# Side-chain changes in a minibinder against a Candida cell wall protein

The target is a Candida protein containing the N-terminal domain of the hyphally regulated cell wall protein family.

Target sequence: MQLFQYISIIAFAAQTLAAKTRYQFFAKSEYDEINGHGLTFLPEGDAIDYFFVQNDGSTPASILTYNDEQQEFYFQVTPNLKLGLTKGGDILSLSLGTPLKADIGEDGIVTFDGSDKLHAVSHLHISNTGDNYAVIVGNFKGGFPFTIEAKEYTK

Starting 92-residue minibinder: SMTPQELIQKLRTLLDIAKFLLEEKAIAGFSPKKKRMVLKNFYDDIKKTSDELGKRGDYEGNEEIKQLFSDMKEILKEIQKKIKKLKEEENQ

Computed backbone of the complex, before any changes:
Amino acid sequence: MQLFQYISIIAFAAQTLAAKTRYQFFAKSEYDEINGHGLTFLPEGDAIDYFFVQNDGSTPASILTYNDEQQEFYFQVTPNLKLGLTKGGDILSLSLGTPLKADIGEDGIVTFDGSDKLHAVSHLHISNTGDNYAVIVGNFKGGFPFTIEAKEYTK
Amino acid sequence: SMTPQELIQKLRTLLDIAKFLLEEKAIAGFSPKKKRMVLKNFYDDIKKTSDELGKRGDYEGNEEIKQLFSDMKEILKEIQKKIKKLKEEENQ
């Protein structure tokens, strides 16, 4: 992430309101450990939030906004600043980086650059922590394969 | 209207970004006036978000949220200090 790119986004994004449909993400999987569980995001420093599949299926999922013209999910932090849904390395995150191009199928299944492949992985020592699963985009040996089902949030 | 959980997540993210901005190198290429504008916007959004969260309930028994408010107050002080310093540099 270039410092000037980050700062320019802050200064110029103030004039754009791109609020569209709001969504929550849930894991859809053959594995009962995560099936139906919500995804949350939490800050991890350096203006990056990481996603976690919650081990506790009753934990409320975080809310994201989807811009269907740009095909991007994001979290609007201020009127001037949004964090786009992307990946850092292979870890699903919100950051100032280039957002992943995302589609929501008629069945609610989210694809990133045409792929719905994700893995829920434990034992990555990321804060907040313990029994929750980090989200790896794409192929991974280990963890629980899953897809994201996006459900519209209207409340 | 945002839920309390949404407000907490927003506040945590705002504070993390504010810490990043206060590290100086994040905005080193900006003029003092542009730096003050960015910092002022964050100050206002943090204050607004924390005020709204405070209206949603009594968090006296919640140490995590009490720590969050404490961290917020410290960061707001650092932002104001930086804005004042930048204003003084602009006038020289």
């Amino acid at each position: 992430m270039q410092l000037f790119q980050y700062i320019s986004i802050i200064a110029f994004a103030a004039q754009t309101l791109a609020a569209k449909t709001r969504y929550q993400f849930f894991a859809k999987s053959e594995y009962d450990e995560i099936n139906g569980h919500g995804l949350t995001f939490l800050p991890e420093g350096d203006a990056i939030d990481y996603f976690f599949v919650q081990n506790d299926g009753s934990t409320p999922a975080s809310i994201l906004t989807y811009n269907d013209e740009q095909q991007e999910f994001y979290f609007q932090v201020t009127p001037n600043l949004k964090l786009g849904l992307t990946k850092g390395g292979d870890i699903l995150s919100l950051s100032l980086g280039t957002p992943l191009k995302a589609d929501i199928g008629e069945d609610g299944i989210v694809t990133f650059d045409g792929s719905d492949k994700l893995h829920a992985v434990s034992h990555l020592h990321i804060s907040n922590t313990g029994d929750n699963y980090a989200v790896i985009v794409g192929n991974f040996k280990g963890g629980f394969p899953f897809t994201i089902e996006a459900k519209e949030y209207t409340k | 209207s945002m839920t309390p959980q949404e407000l907490i997540q927003k506040l945590r993210t705002l504070l993390d970004i504010a810490k990043f901005l206060l590290e100086e190198k994040a905005i080193a290429g900006f003029s003092p006036k542009k730096k003050r504008m960015v910092l002022k916007n964050f100050y206002d959004d943090i204050k607004k978000t924390s005020d709204e969260l405070g209206k949603r309930g009594d968090y006296e028994g919640n140490e995590e949220i009490k720590q969050l408010f404490s961290d917020m107050k410290e960061i707001l002080k650092e932002i104001q200090k930086k804005i004042k310093k930048l204003k003084e540099e602009e006038n020289q």

The target's site combines an acidic stretch from Glu44 to Asp49, a hydrophobic patch around Phe75, Val77 and Leu81, and a loop from Pro60 to Ile63. The binder's first helix spans all three, while its second lies beside target Thr78 and Leu81. All structures here, and all gains, losses and ties, are computed rather than measured. Each trial changes the incumbent, the best design so far.

## Trial 1: tyrosine in place of Phe42

Tyrosine in place of Phe42 leaves a weaker predicted binder. Phe42 rests against target Leu81, and the variant has no reliable placement. The added hydroxyl may be unwelcome beside that nonpolar side chain.

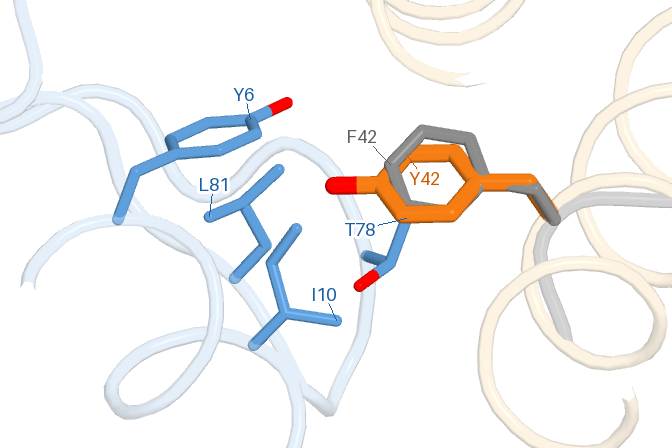
Tyrosine in place of Phe42, overlaid on the incumbent's pose near target Thr78 and Leu81, with the old side chain gray, the new orange and target residues blue. Each close-up shows one of several predicted models, with close polar atoms joined by dashes; the text goes by what most predictions agree on, which may be fewer bonds.

## Trial 2: phenylalanine in place of Ser1, tyrosine in place of Phe42

For Phe1 with Tyr42, the computed binding verdict is unfavorable. Ser1 only grazes target Arg22, and the variant's position is again uncertain. Phe1 does not rescue the tyrosine.

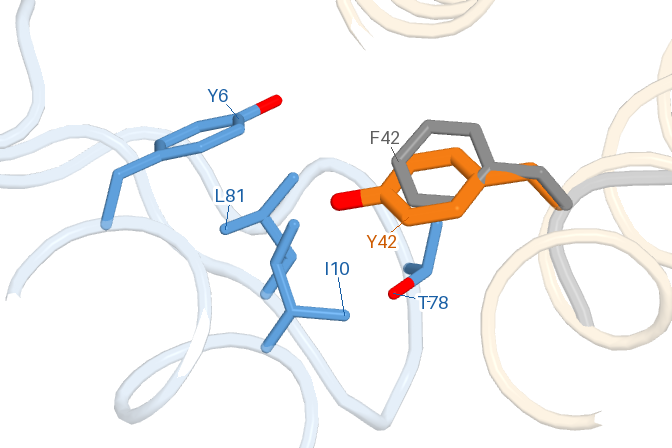
Tyrosine in place of Phe42, overlaid on the incumbent's pose near target Tyr6, Ile10 and Leu81.

## Trial 3: lysine in place of Thr13, glycine in place of Ile27

With Lys13 and Gly27 applied, predicted binding is reduced. Thr13 hydrogen-bonds to target Asp49 and lies against Phe75 and Val77, while binder Ile27 has no lasting contact. No dependable pose emerges. Lysine may be too long for this spot, or glycine may loosen the binder's loop.

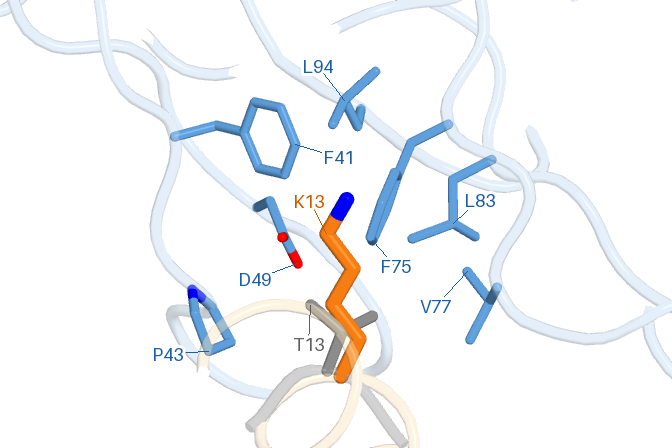
Lysine in place of Thr13, overlaid on the incumbent's pose among target Asp49, Phe75 and Val77.

## Trial 4: phenylalanine in place of Gln5, histidine in place of Ile27

In the Phe5 and His27 variant, the modelled hold on the target is far stronger. Gln5's hydrogen bond to the backbone of target Pro60 gives way to a ring lying across Pro60, Ala61 and Ser62. Aromatic rings suit proline, and position 27 stays off the interface, so Phe5 is the likelier contributor, though it is not isolated. Both changes carry forward.

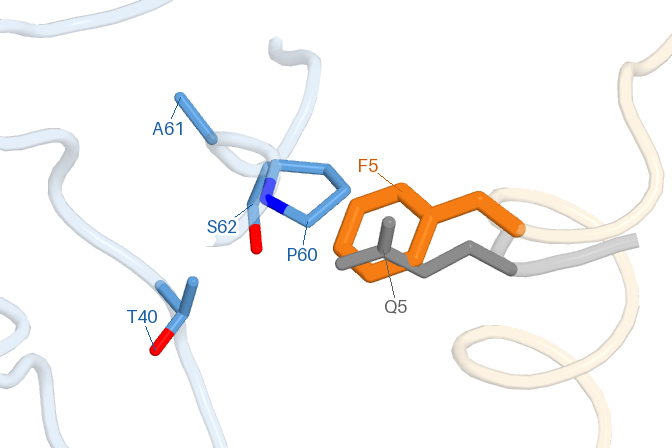
Phenylalanine in place of Gln5, beside target Pro60, Ala61 and Ser62.

## Trial 5: threonine in place of Arg12

The binder with Thr12 is predicted to underperform the incumbent. Both side chains meet target Pro43, but binder Phe5 loses target Ala61. Arginine's longer chain may help seat the helix.

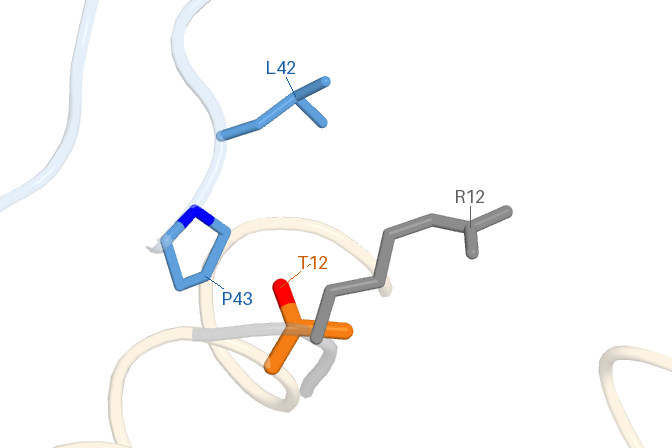
Threonine in place of Arg12, beside target Leu42 and Pro43.

## Trial 6: tryptophan in place of Glu6, threonine in place of Asp16

With Trp6 and Thr16, engagement is expected to fade sharply. Glu6 forms a salt bridge with target Arg22, and binder Asp16 hydrogen-bonds to the target backbone at Gly45 and Ala47. The variant cannot be placed reliably, so damage to either anchor is only an inference.

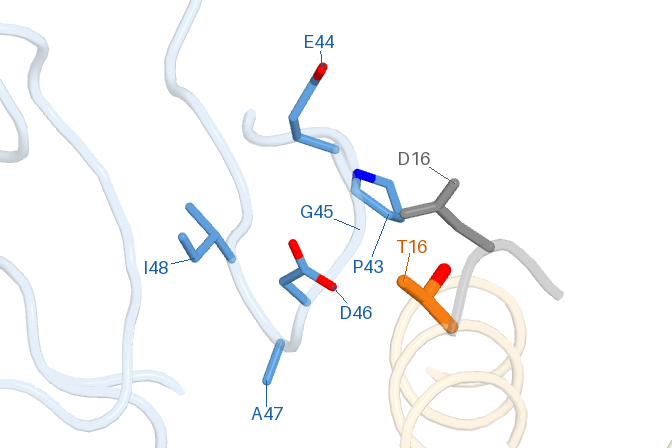
Threonine in place of Asp16, beside target Pro43 through Ile48.

## Trial 7: asparagine in place of Asp16, valine in place of Pro32

Asn16 and Val32 leave a stronger predicted binder. Asp16 holds a negative charge close to target Asp49. Neutral asparagine instead hydrogen-bonds to that carboxylate and to the backbone of Gly45 and Ile48, plausibly turning repulsion into attraction. Binder Phe20 also gains target Ala47. Position 32 makes no lasting contact, though an indirect effect is possible. Both changes carry forward.

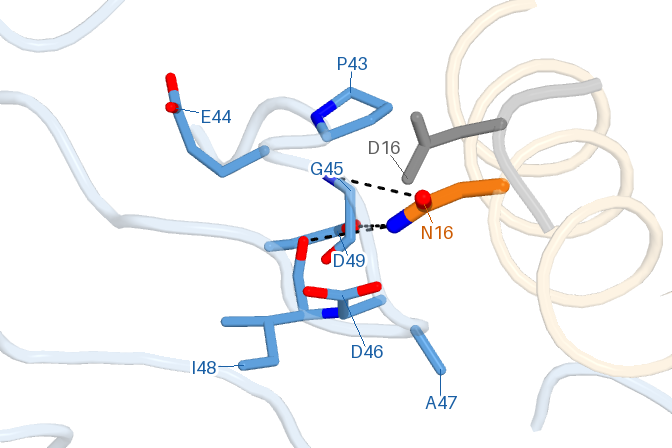
Asparagine in place of Asp16, beside target Gly45, Ile48 and Asp49.

## Trial 8: tyrosine in place of Phe5, methionine in place of Gln9

For Tyr5 with Met9, the computed verdict is strongly unfavorable. Gln9 hydrogen-bonds to target Ser62 and the Phe41 backbone, a role methionine cannot readily fill. Tyrosine adds a hydroxyl to the ring beside target Pro60. Without a trustworthy pose, either change could be responsible.

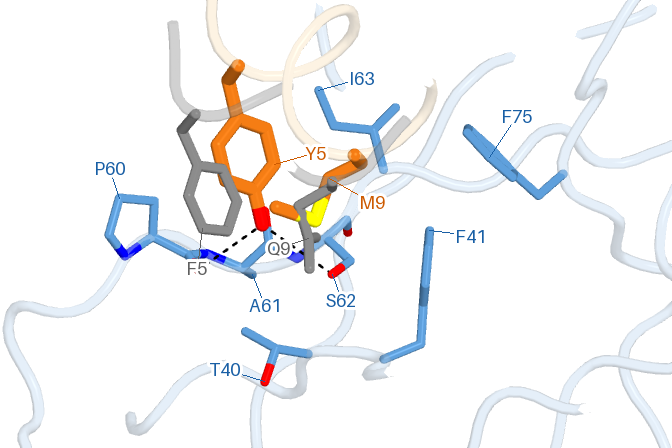
Tyrosine in place of Phe5 and methionine in place of Gln9, near target Phe41, Pro60 and Ser62.

## Trial 9: lysine in place of Gln9, tryptophan in place of Phe30

With Lys9 and Trp30 applied, predicted binding is greatly reduced, and the pose is uncertain. Phe30 only brushes target Ser8. Losing Gln9's amide, which can both donate and accept hydrogen bonds, would explain this trial and the previous one, though neither isolates it.

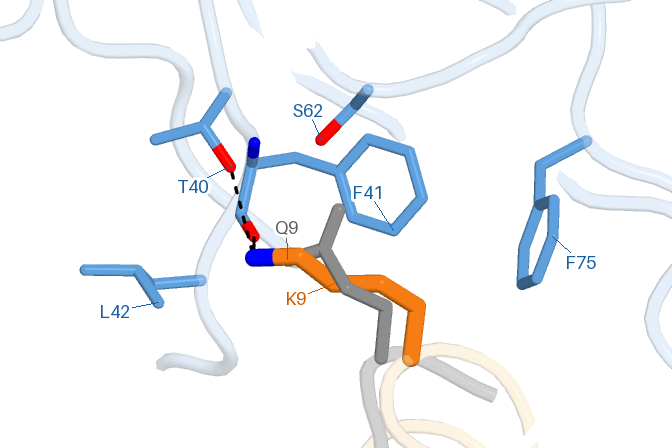
Lysine in place of Gln9, near target Phe41 and Ser62.

## Trial 10: aspartate in place of Ser1, tryptophan in place of Glu6

In the Asp1 and Trp6 variant, the modelled hold is far weaker. Trp6 keeps contact with target Ile63 and reaches Tyr153, but the Arg22 salt bridge disappears, and binder Phe5 loses target Ala61. Position 1 hardly participates, which suggests that extra bulk cannot replace the charge pair.

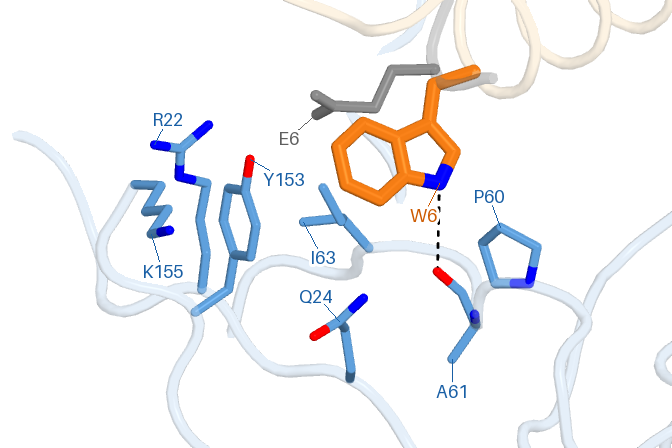
Tryptophan in place of Glu6, near target Arg22, Ile63 and Tyr153.

## Trial 11: isoleucine in place of Thr3

The binder with Ile3 is predicted to outbind the incumbent by a wide margin. Either residue only grazes target Tyr153, so local contacts do not explain the gain. Farther along, binder Gln9 settles against target Ser62, Lys10 hydrogen-bonds to target Gln76's backbone, and Thr13 reaches target Leu83. The first helix may be better seated. Ile3 carries forward.

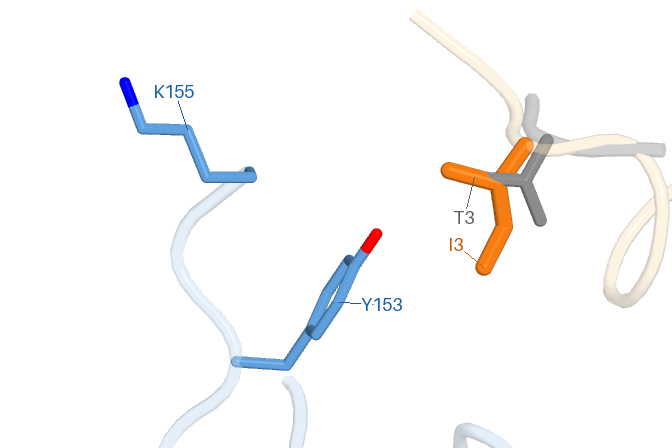
Isoleucine in place of Thr3, near target Tyr153 and Lys155.

## Trial 12: alanine in place of Ile3

The Ala3 variant's engagement is expected to fade. Alanine still brushes target Tyr153, but the recent contacts with Gln76 and Leu83 vanish, and binder Phe5 trades target Ala61 for Ile63. This again suggests that isoleucine acts indirectly.

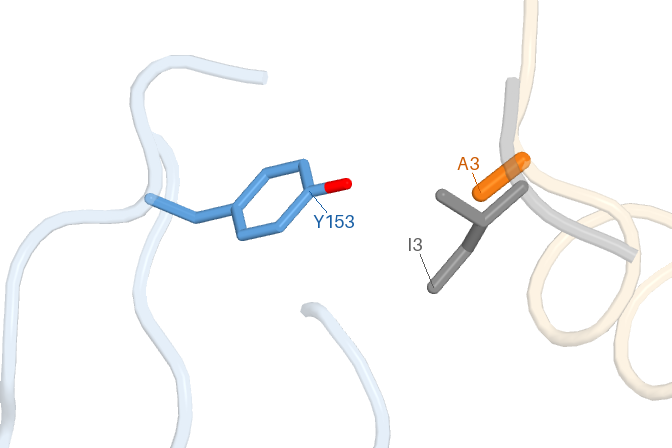
Alanine in place of Ile3, near target Tyr153.

## Trial 13: leucine in place of both Phe5 and Phe20

Leu5 and Leu20 leave a much weaker predicted binder. Leu5 keeps target Pro60 but loses Ala61 and Ser62, while Leu20 leaves target Asp46 and Ala47 for Leu3. Hydrogen bonds to the target backbone at Gly45 and Gln76 also go, despite a new one at Glu44. Flat rings may cover these loops better, but the two changes cannot be separated.

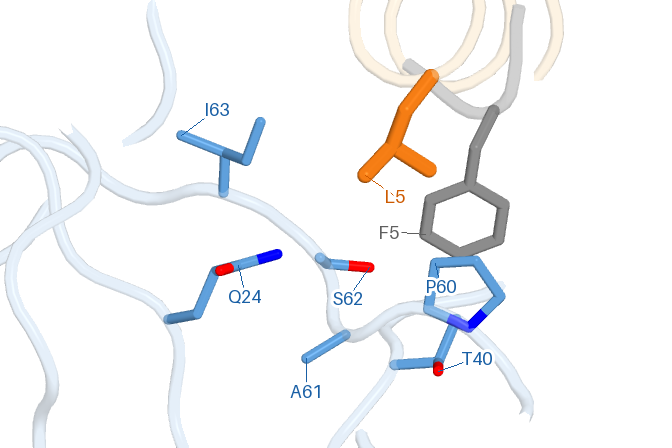
Leucine in place of Phe5, beside target Pro60 through Ile63.

## Trial 14: threonine in place of Ile3, glutamate in place of Ala28

For Thr3 with Glu28, the computed verdict is strongly unfavorable. The contacts gained with Ile3 disappear, and new ones with target Phe4 and Ile7 do not compensate. Position 28 only skims target Gln2 either way, so reversing trial 11 probably explains the loss.

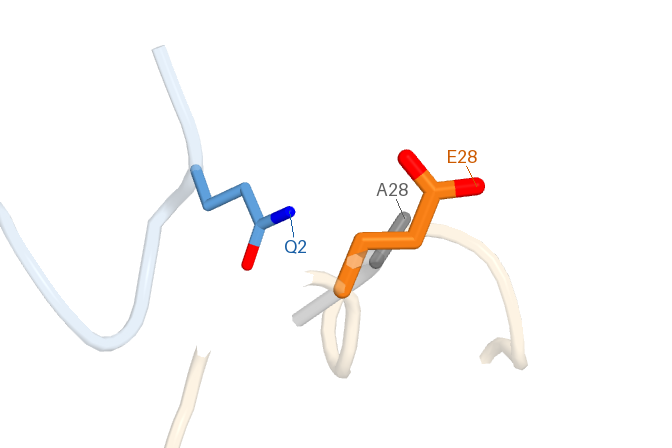
Glutamate in place of Ala28, near target Gln2.

## Trial 15: alanine in place of Asn16, serine in place of Asp45

With Ala16 and Ser45 applied, predicted binding falls steeply. Alanine retains only target Pro43, giving up asparagine's hydrogen bonds to Asp49 and the neighboring backbone. Serine still meets target Thr78 but loses aspartate's bonds to Thr78 and Asn80. Both helices shed polar anchors, and either loss could matter.

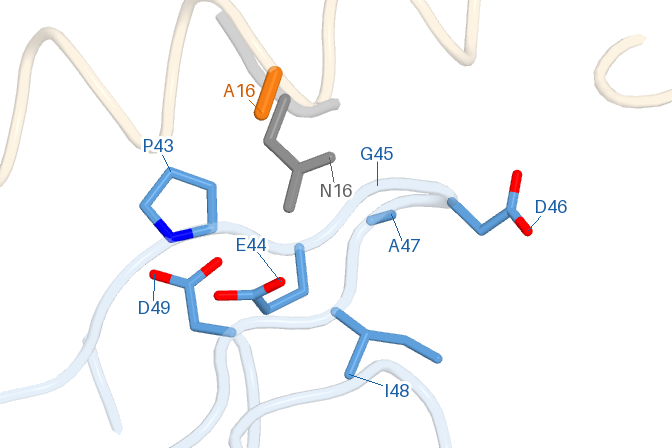
Alanine in place of Asn16, beside target Pro43 through Asp49.

## Trial 16: alanine in place of both Thr13 and Asp45

In the Ala13 and Ala45 variant, the modelled hold is weaker. Ala13 stays against target Phe75 and Val77 but loses Leu83 and the Asp49 hydrogen bond. Binder Ala45 scarcely reaches target Thr78. The missing polar groups probably contribute, in unknown shares.

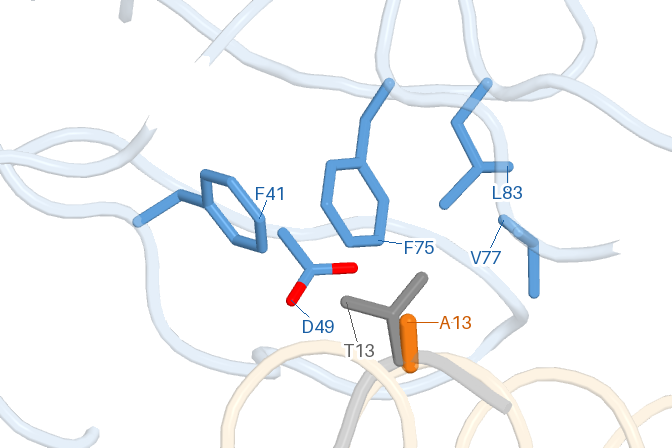
Alanine in place of Thr13, among target Asp49, Phe75, Val77 and Leu83.

## Trial 17: valine in place of Arg12

The binder with Val12 is predicted to fall far short of the incumbent. Arginine lies along target Leu42 and Pro43, while valine reaches only Pro43, and contacts with Ala61, Ser62 and Gln76 slip elsewhere. As with threonine, a short, branched side chain seems a poor substitute, perhaps through lost reach or a less stable helix.

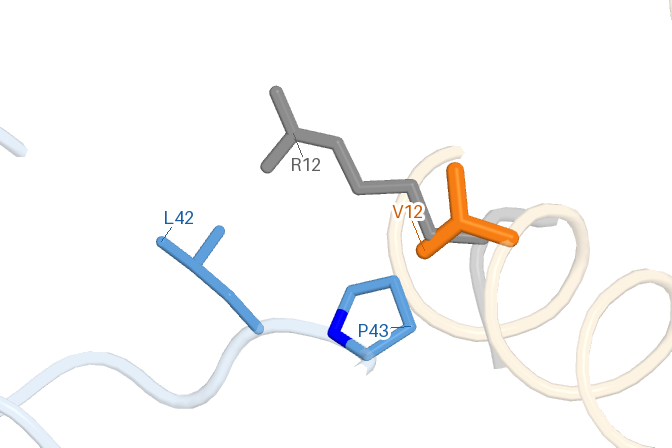
Valine in place of Arg12, beside target Leu42 and Pro43.

## Trial 18: isoleucine in place of Phe5, valine in place of Ile17

With Ile5 and Val17, engagement is expected to remain about steady. Ile5 moves from target Pro60, Ala61 and Ser62 to Ile63. Val17 keeps target Ala47 and Leu81 but loses Val77 and Leu83. The new hydrophobic contact may offset these losses, though the contacts do not clearly explain the tie. The incumbent stays.

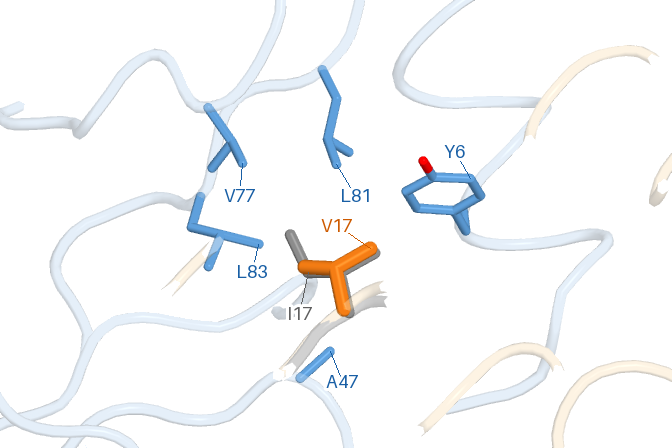
Valine in place of Ile17, among target Ala47, Val77, Leu81 and Leu83.

## The resulting design

The best design comes from trial 11 and is predicted to bind far better than the start. It carries Ile3, Phe5, Asn16, His27 and Val32, and its interface is modelled with confidence.

Final sequence: SMIPFELIQKLRTLLNIAKFLLEEKAHAGFSVKKKRMVLKNFYDDIKKTSDELGKRGDYEGNEEIKQLFSDMKEILKEIQKKIKKLKEEENQ

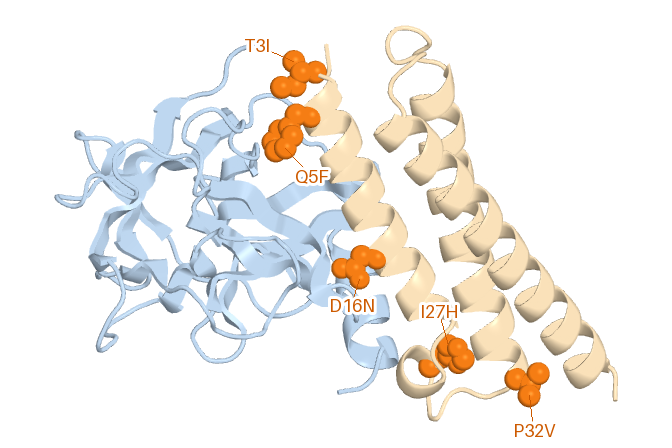
The final complex, with the target pale blue, the binder pale orange and side chains that differ from the start as orange spheres.

## What this target wants from a binder

The predictions favor a first helix that mixes nonpolar cover with well-placed polar groups. Binder Phe5 covers the target's Pro60 loop, although isoleucine is tolerated there alongside Val17. Binder Thr13, Leu14 and Ile17 meet the patch around target Val77, and Phe20 lies over target Asp46 and Ala47. Position 12 favors long arginine beside target Pro43, and position 3 favors isoleucine, apparently indirectly.

The favored polar groups are a neutral amide at 16 and a hydroxyl at 13 facing target Asp49, a carboxylate at 6 facing target Arg22, and an amide at 9 facing target Ser62. On the second helix, Phe42 meets target Ile7 and Leu81, while Asp45 hydrogen-bonds to target Thr78 and Asn80.

Single changes argue against tyrosine at 42, threonine or valine at 12, and alanine or threonine at 3. Less certainly, because the changes come in pairs, the predictions disfavor a negative charge at 16, lysine at 9 or 13, leucines at 5 and 20 together, and trading the polar anchors for bulky hydrophobic groups or alanine.